# Substitutions in an antibody Fv against acylphosphatase

Target, acylphosphatase: MSDLASVQIAVYGLVQGVFFRYFTEQKARQLGLTGYVRNLPQEGTVEVRAEGERNKLETLINYLKVGPPTAKVTDVTTKWSEYTGGYFAFHIRH

Starting Fv, numbered sequentially along each chain: VH: QVQLVQSGAEVKKPGSSVKVSCKVSGGSLRNYLYNWVRQAPGQGLEWMGRIITVFGFINYAQKFQGRVTITADESTSTAYMELSSLRSEDTAVYYCARAEDDGIMDIWGQGTMVTVSS VL: DIQMTQSPSSLSASVGDRVTITCQASQDVYDWLNWYQHKPGKAPNLLISDASKLQTGVPSRFSGSGSGTHFTFTISSLQPEDIATYYCQHDLTLVYLTFGQGTKLEIK

Co-folded model of the target and the binder:
């Protein structure tokens, strides 16, 4: 049985202006996940909401802990919740 | 001041390939997104694909999938677009355009005219 | 694919007229919509980014508005040098970057 979940992720560090959102979109689409990624300018963080298979979500989180070569990730926090099915694709938001 | 300098005009026969270059002058190729856009005579602008150079992530428009190859060479600060199996409808001006992390194409090359004829 | 439909396809107006061009997206593109001016023999020129942000050096007679699926581009007082084709363009995802079909603007 598939184990579908939802996760809210916050990424801290030098993570804005470094193609982090494109990196995230690429990885999430490769993993078959839905949701969004956006910058939070006042906090200097990247916010991710992702849904799909739990093992794929965990793989995404591991990618986000590293980030693209242009980034310097200092911390990643997660909050898990139940799958909603509310996203049809994975998109960058502004 | 950064400029994108493209290779010169080309005349090609149907069935052949063309490779257009886009050299970054006055800056670095690395850490940018490079789009390729064309315009055939009497037609609108048409996005072909892009590369994010630092990751080597490449995406192609569905229409060109299988015929277009986009690459970059950091050692020469040059991006390339190659279009194969040319047809007369591929006659167009081909542009490269640079974007930062926001995806906004605010720096464009001068264009390269490619004419496909017998 | 996201379809971008501009209206009108062509437009003839007099110097001093207010010109309005619309762009309709087939699905929500938030405010990730740009407007370009393209004159023959020149590279496209970005006028407005993110629906409403006027680019540096672009005259204030140009403006944009909208979000979601409906967007408007306006020239408040048409000048002779504004003869061009105008394009809307979105960049929602890595594979869904498209231009509208263009609006050819002519001086009457």
């Amino acid at each position: 049985m598939s184990d579908l979940a939802s996760v809210q992720i916050a990424v801290y560090g030098l993570v804005q202006g470094v193609f982090f959102r494109y990196f995230t979109e690429q990885k999430a689409r490769q993993l078959g996940l839905t949701g969004y990624v956006r910058n939070l300018p006042q906090e200097g963080t990247v916010e991710v909401r992702a849904e799909g298979e739990r093992n794929k979500l965990e793989t995404l989180i591991n990618y986000l802990k590293v980030g693209p070569p242009t980034a310097k990730v200092t911390d990643v926090t997660t909050k898990w919740s139940e799958y909603t099915g509310g996203y049809f694709a994975f998109h960058i938001r502004h | 001041q950064v400029q994108l300098v493209q290779s010169g005009a080309e005349v090609k026969k149907p069935g052949s390939s063309v490779k257009v270059s886009c050299k970054v002058s006055g800056g670095s190729l690395r850490n940018y997104l490079y789009n390729w856009v064309r315009q055939a005579p009497g037609q609108g602008l048409e996005w072909m694909g892009r590369i994010i150079t630092v990751f080597g992530f490449i995406n192609y428009a569905q229409k060109f999938q299988g015929r277009v190859t986009i690459t970059a060479d950091e050692s020469t600060s040059t991006a390339y677009m190659e279009l194969s199996s040319l047809r007369s409808e591929d006659t167009a001006v081909y542009y490269c355009a640079r974007a930062e992390d926001d995806g906004i194409m605010d720096i464009w090359g001068q264009g390269t005219m490619v004419t496909v004829s017998s | 694919d996201i379809q971008m439909t501009q209206s009108p396809s062509s437009l003839s107006a007099s110097v001093g007229d207010r010109v309005t061009i619309t762009c309709q997206a087939s699905q929500d593109v938030y405010d990730w919509l740009n407007w370009y001016q393209h004159k023959p023999g020149k590279a496209p020129n970005l006028l407005i980014s993110d629906a409403s942000k006027l680019q540096t050096g672009v005259p204030s007679r140009f403006s944009g508005s909208g979000s979601g699926t409906h967007f408007t581009f306006t020239i408040s007082s048409l000048q002779p040098e504004d003869i061009a084709t105008y394009y809307c363009q979105h960049d929602l995802t890595l594979v869904y970057l498209t231009f509208g079909q263009g609006t050819k603007l002519e001086i009457k």

All structures and binding outcomes here come from computed models, not measurements.

## Variant 1

Glutamate in place of heavy-chain Tyr32, with arginine in place of light-chain Thr93, is predicted to reduce affinity sharply. Tyr32 only grazes target Phe19, while Thr93 packs against target His91. The variant has no reliable pose, so neither new charge can be singled out. The starting design remains the reference.

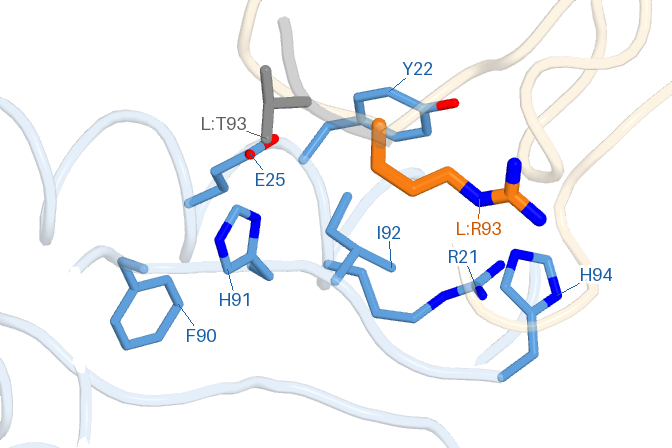
Arginine in place of light-chain Thr93, overlaid on the earlier pose near target His91 and Ile92, with the old side chain gray, the new one orange and target residues blue. In every panel, a dashed line is a polar contact in that particular model; the text counts only contacts that most of the models share.

## Variant 2

Applied to this binder, leucine in place of light-chain Asp91 and tyrosine in place of light-chain Leu94 are predicted to be highly detrimental. In the reference, Leu94 rests against target Tyr22 and Asp91 brushes the same ring. Adding bulk here while removing a polar group may be too much, but no trustworthy pose emerges to check. Both are dropped.

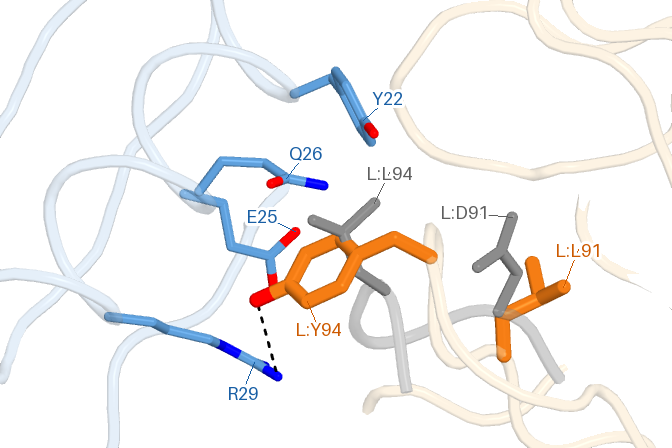
Leucine in place of light-chain Asp91 and tyrosine in place of Leu94, with target Tyr22, Glu25 and Gln26.

## Variant 3

With methionine in place of heavy-chain Phe57 and arginine in place of heavy-chain Asp101, modelled binding appears greatly diminished. Phe57 lies against target Phe23 and Gln26. Asp101, in CDR-H3, hydrogen-bonds to the backbone of target Val18 and Phe19 and forms a salt bridge with target Arg21. Putting a positive charge there is a plausible culprit, though the pose is uncertain and Met57 may contribute. The reference stands.

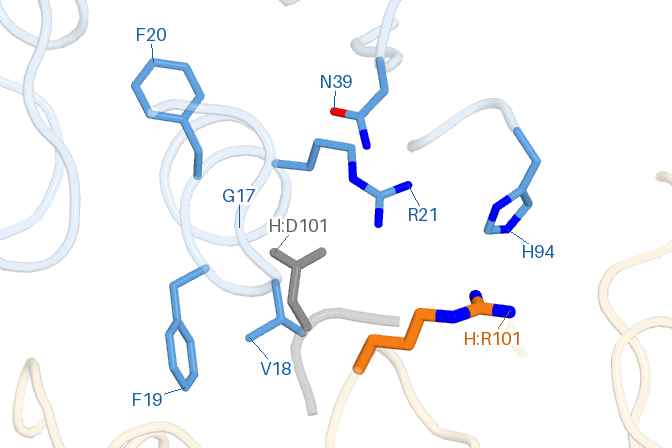
Arginine in place of heavy-chain Asp101, with target Gly17, Val18, Phe19 and Arg21.

## Variant 4

Leucine in place of heavy-chain Phe55 is expected to strengthen the complex. This CDR-H2 phenylalanine sits on a hydrophobic patch of target Phe19, Phe23, Pro68 and Pro69. Leucine keeps all but Pro69, so added contact does not explain the gain. Perhaps a smaller, branched side chain fits among the rings more comfortably. This becomes the reference.

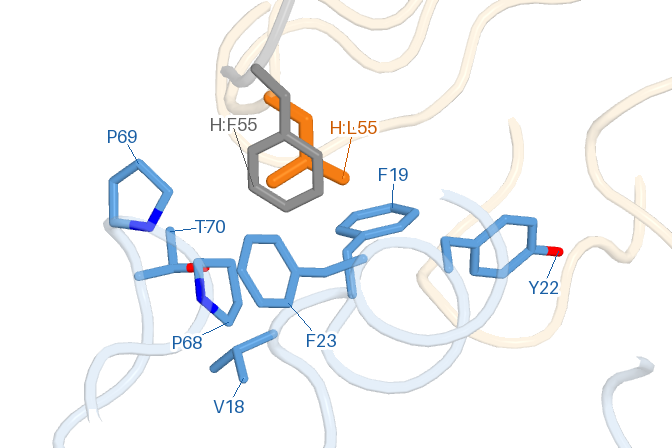
Leucine in place of heavy-chain Phe55, with target Phe19, Phe23, Pro68 and Pro69.

## Variant 5

For phenylalanine in place of heavy-chain Ala99 and methionine in place of heavy-chain Asp101, the call is that predicted binding is far down. Ala99 hardly reaches target Phe19, and the variant cannot be placed with confidence. Methionine lacks the carboxylate that pairs with target Arg21 and accepts backbone hydrogen bonds, a loss shared with variant 3. A bulky Phe99 could also disturb the loop. Neither is kept.

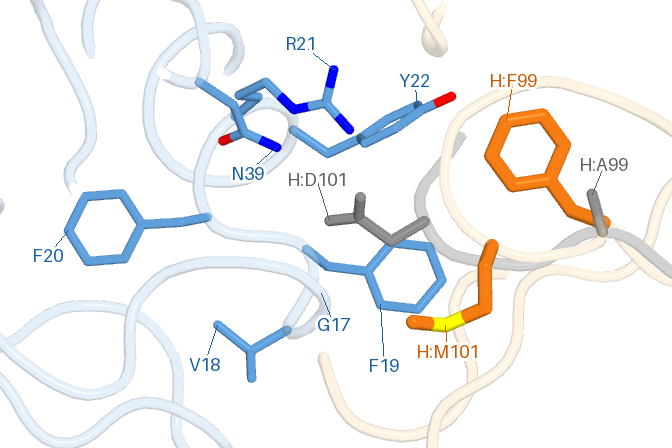
Methionine in place of heavy-chain Asp101 and phenylalanine in place of Ala99, overlaid on the earlier pose near target Phe19 and Arg21.

## Variant 6

Once phenylalanine is in place of light-chain Leu92, the Fv is predicted to bind more loosely. Both side chains pack against His91 on a target strand, so the larger ring finds no new partner. The contacts give no clear reason for the decline, and Leu92 stays.

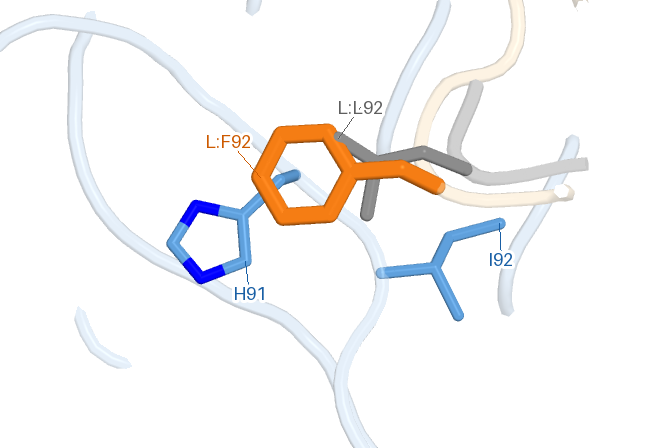
Phenylalanine in place of light-chain Leu92, with target His91 and Ile92.

## Variant 7

Tyrosine in place of heavy-chain Ile52, with glutamine in place of light-chain Asp31, greatly reduces predicted affinity. Ile52 nestles against target Phe19 and Tyr22, whereas Asp31 only skims target His94. Tyrosine might crowd those two rings, but with two substitutions and no dependable pose, that is a guess. The reference is unchanged.

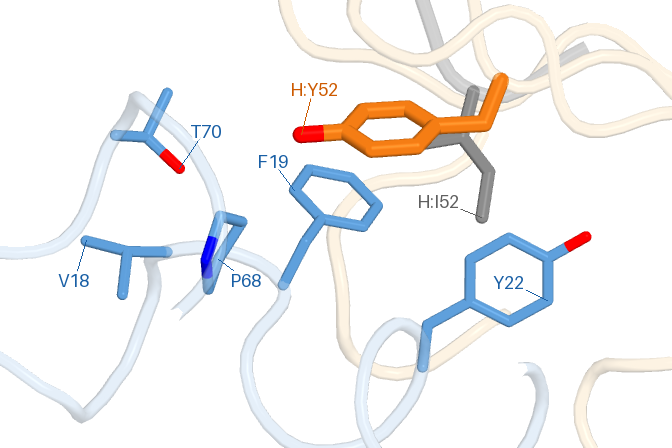
Tyrosine in place of heavy-chain Ile52, with target Phe19 and Tyr22.

## Variant 8

Lysine in place of light-chain Tyr30 and methionine in place of light-chain Leu94 are predicted to be detrimental to binding. Tyr30 packs against target His91 and hydrogen-bonds to target Arg93. Lysine makes no lasting contact, possibly because arginine repels it. Met94 still touches target Glu25, but loses leucine's backbone hydrogen bond to it and the packing on target Tyr22. Either loss could matter, and the pair is discarded.

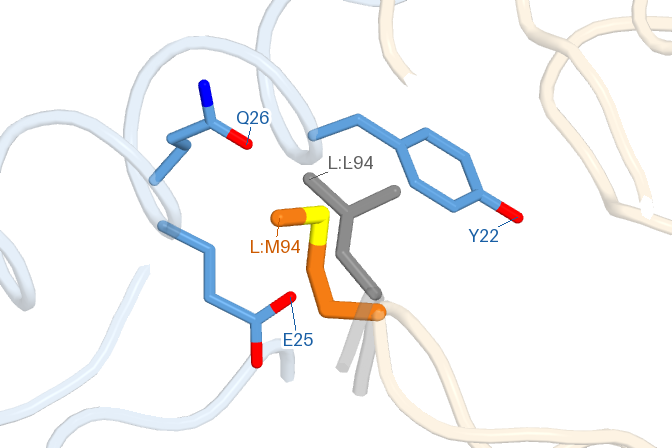
Methionine in place of light-chain Leu94, with target Tyr22 and Glu25.

## Variant 9

In the presence of glutamate in place of light-chain Asp91 and aspartate in place of light-chain Val95, modelled binding appears enhanced. Asp91 falls just short of target Tyr22, and glutamate, one methylene longer, hydrogen-bonds to it. Asp95 gives up valine's packing against target Arg29 and has no consistent partner.

The surroundings shift too. Heavy-chain Arg50 and Leu55 now pack against target Tyr22, and heavy-chain Asn59 hydrogen-bonds to target Gln26, while light-chain Leu94 lets go of target Tyr22 and Glu25. Better engagement of Tyr22 may explain the gain, though the substitutions cannot be credited separately. Both join Leu55 in the new reference.

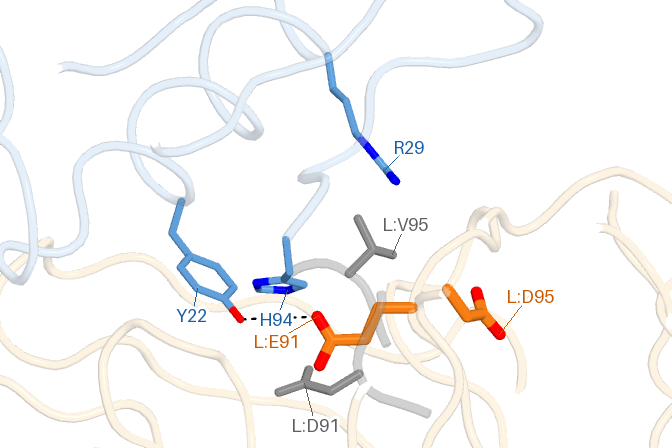
Glutamate in place of light-chain Asp91 and aspartate in place of Val95, with target Tyr22 and Arg29.

## Variant 10

Glutamine in place of heavy-chain Tyr32, with serine in place of heavy-chain Glu100, is expected to weaken the complex. Both positions merely graze target Phe19, before and after. New hydrogen bonds even appear elsewhere, to target Arg29, Arg93 and His94, so the contacts do not account for the result. Neither substitution is carried forward.

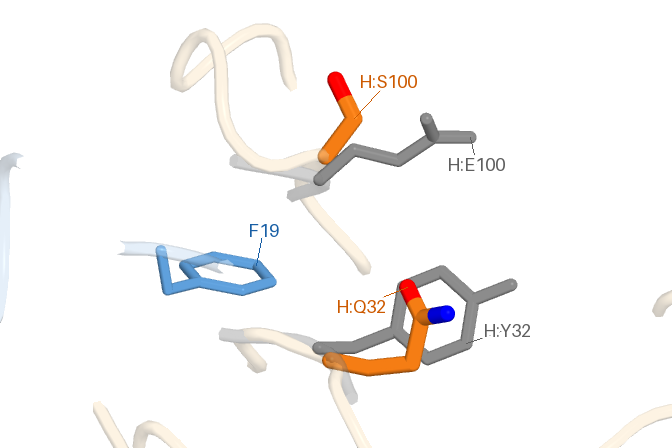
Serine in place of heavy-chain Glu100 and glutamine in place of Tyr32, with target Phe19.

## Variant 11

The call for serine in place of light-chain Leu94 is that predicted binding is about flat. Leucine now only brushes target Arg29, whereas serine hydrogen-bonds to both Glu25 and Arg29 on that helix. Light-chain Asp95 gains a salt bridge to Arg29, and light-chain Asp50 a hydrogen bond to target His94.

However, light-chain Tyr96 comes off target Glu25 and Arg29, and heavy-chain Gly103 loses its backbone hydrogen bond to target Tyr22. The gains and losses seem to cancel, and the reference keeps Leu94.

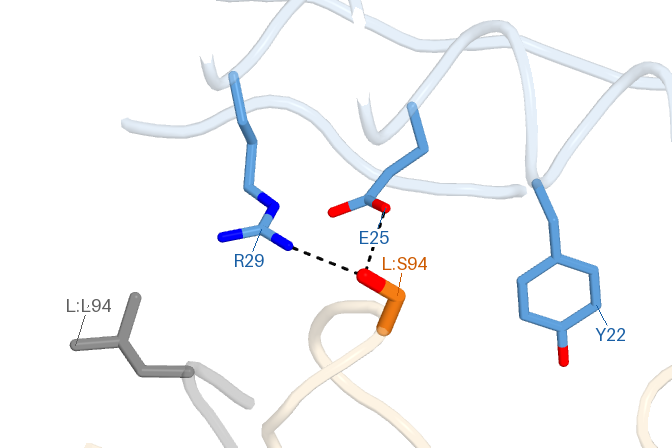
Serine in place of light-chain Leu94, with the old binder overlaid on the new pose beside target Glu25 and Arg29.

## Variant 12

Once alanine is in place of heavy-chain Asp102 and asparagine in place of light-chain Tyr30, the Fv is predicted to bind far more loosely. Asp102 makes only glancing contact with target Arg21, Tyr22 and His94, though its charge may complement the arginine. Asn30 loses tyrosine's packing against target Arg93. Light-chain Asp95 gains a salt bridge to target Arg29, but heavy-chain Leu55 and Gly103 release target Tyr22, and heavy-chain Asn59 releases target Gln26. The disruption seems to spread, and both substitutions are dropped.

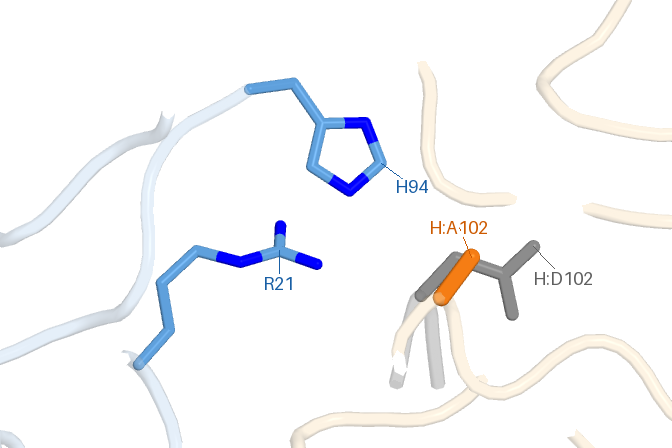
Alanine in place of heavy-chain Asp102, with target Arg21 and His94.

## Variant 13

Isoleucine in place of heavy-chain Tyr32 reduces predicted affinity. Either residue makes only marginal contact with target Phe19, so the interface offers no direct explanation. Because this substitution comes alone, it suggests that tyrosine matters indirectly, perhaps by supporting CDR-H1. That would also fit variants 1 and 10. Tyr32 stays.

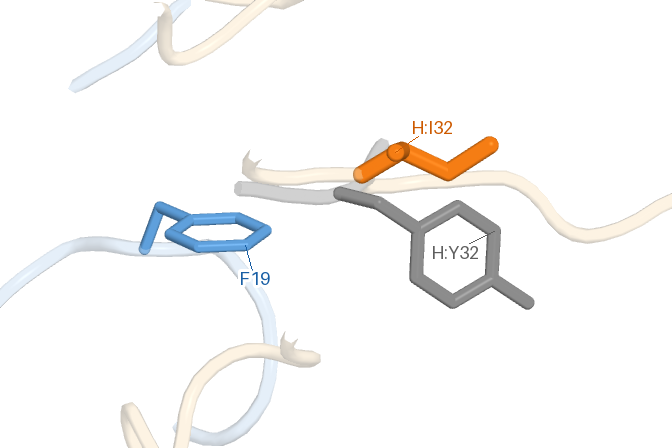
Isoleucine in place of heavy-chain Tyr32, with target Phe19.

## Variant 14

Applied together, serine in place of light-chain Trp32 and glycine in place of light-chain Leu92 are predicted to be roughly neutral. Serine loses most of tryptophan's packing against target Ile92 and His94, along with its hydrogen bond to His94. Gly92 trades packing on target His91 for a backbone hydrogen bond to target Arg29, and light-chain Thr93 picks up target Ala89. A rearranged CDR-L3 may be compensating. The reference stands.

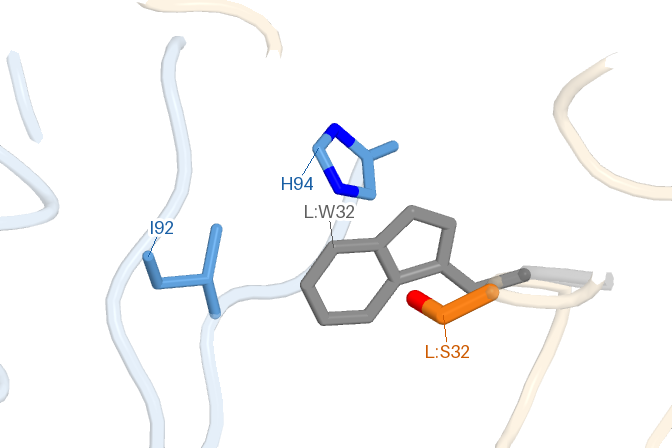
Serine in place of light-chain Trp32, with target Ile92 and His94.

## Variant 15

With lysine in place of heavy-chain Leu33 and arginine in place of light-chain Tyr96, modelled binding appears greatly diminished. Lys33 keeps leucine's packing against target Phe19 and Tyr22 and adds a hydrogen bond to Tyr22. Arg96 loses tyrosine's contacts with target Glu25 and Arg29. Heavy-chain Arg50 and Leu55 also leave target Tyr22, and heavy-chain Asn59 leaves target Gln26. Burying a charge among aromatic rings, or bringing one near Arg29, could outweigh the new bond. Neither is kept.

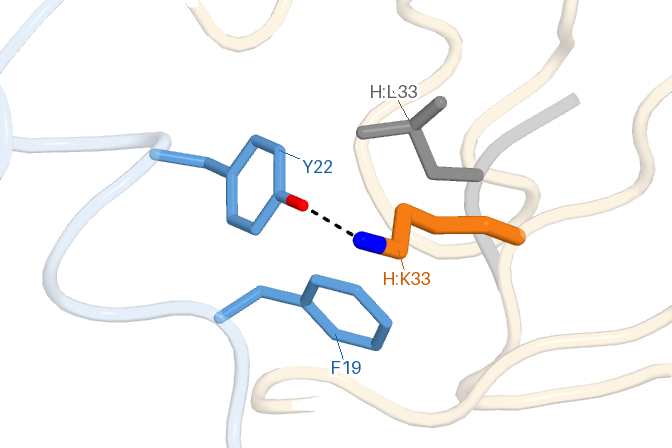
Lysine in place of heavy-chain Leu33, with target Phe19 and Tyr22.

## Variant 16

Aspartate in place of heavy-chain Glu100, with serine in place of light-chain Leu94, is expected to strengthen the complex. Ser94 again hydrogen-bonds to target Glu25 and Arg29. Asp100, like glutamate, scarcely meets target Phe19, but neighboring heavy-chain Asp102 now forms a salt bridge with target Arg21 and packs against target His94. Light-chain Tyr30 gains a hydrogen bond to target Arg93. Heavy-chain Arg50 and Gly103 lose target Tyr22, and light-chain Tyr96 loses target Glu25.

Serine alone is neutral in variant 11, so Asp100 seems to make the difference in this pairing, perhaps by repositioning CDR-H3. Both are kept.

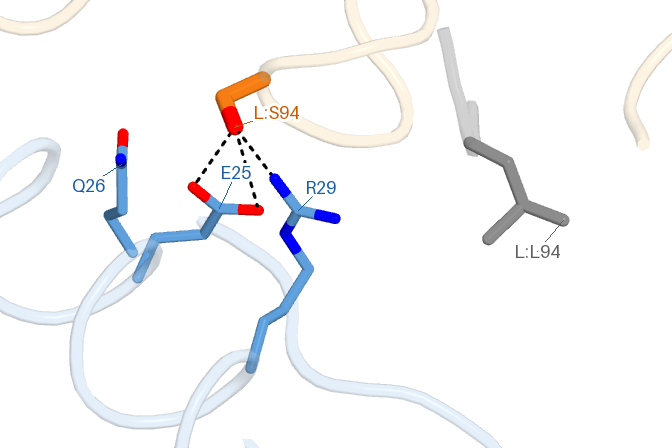
Serine in place of light-chain Leu94, with the old binder overlaid on the new pose beside target Glu25, Gln26 and Arg29.

## The resulting design and what the target favors

Variant 16 is the best overall, with a confidently modelled interface and far better predicted binding than the start. It carries heavy-chain Leu55 and Asp100 and light-chain Glu91, Ser94 and Asp95.

Final sequence: VH: QVQLVQSGAEVKKPGSSVKVSCKVSGGSLRNYLYNWVRQAPGQGLEWMGRIITVLGFINYAQKFQGRVTITADESTSTAYMELSSLRSEDTAVYYCARADDDGIMDIWGQGTMVTVSS VL: DIQMTQSPSSLSASVGDRVTITCQASQDVYDWLNWYQHKPGKAPNLLISDASKLQTGVPSRFSGSGSGTHFTFTISSLQPEDIATYYCQHELTSDYLTFGQGTKLEIK

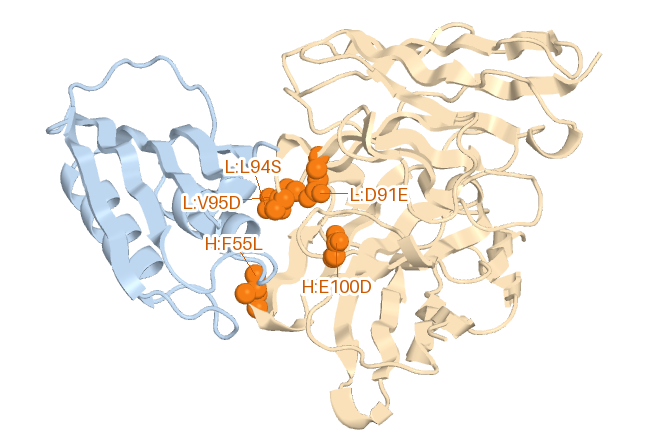
The whole final complex, with the target pale blue, the binder pale orange and side chains that differ from the start as orange spheres.

The predictions favor compact hydrophobic side chains against target Phe19, Tyr22, Phe23 and Pro68. Heavy-chain Leu33, Ile52, Val54 and Leu55 supply these, with Phe57 covering target Phe23 and Gln26.

Around that patch, they favor acidic and polar partners. Heavy-chain Asp101 and Asp102 meet target Arg21, and Asp101 also hydrogen-bonds to the backbone of target Gly17 and Phe19. Light-chain Glu91 reaches target Tyr22, Ser94 bridges target Glu25 and Arg29, and Asp95 pairs with Arg29. At the target's C-terminus, light-chain Tyr30 against Arg93 looks worth keeping, while light-chain Trp32 and Leu92 can shrink together at little predicted cost.

The predictions argue against replacing heavy-chain Asp101 or Tyr32, adding aromatic bulk at close contacts, and introducing lysine or arginine against this arginine-bearing surface. Most of those warnings come from paired substitutions, so they are less certain than the single-substitution preferences for heavy-chain Leu55 and Tyr32 and for leucine over phenylalanine at light-chain position 92.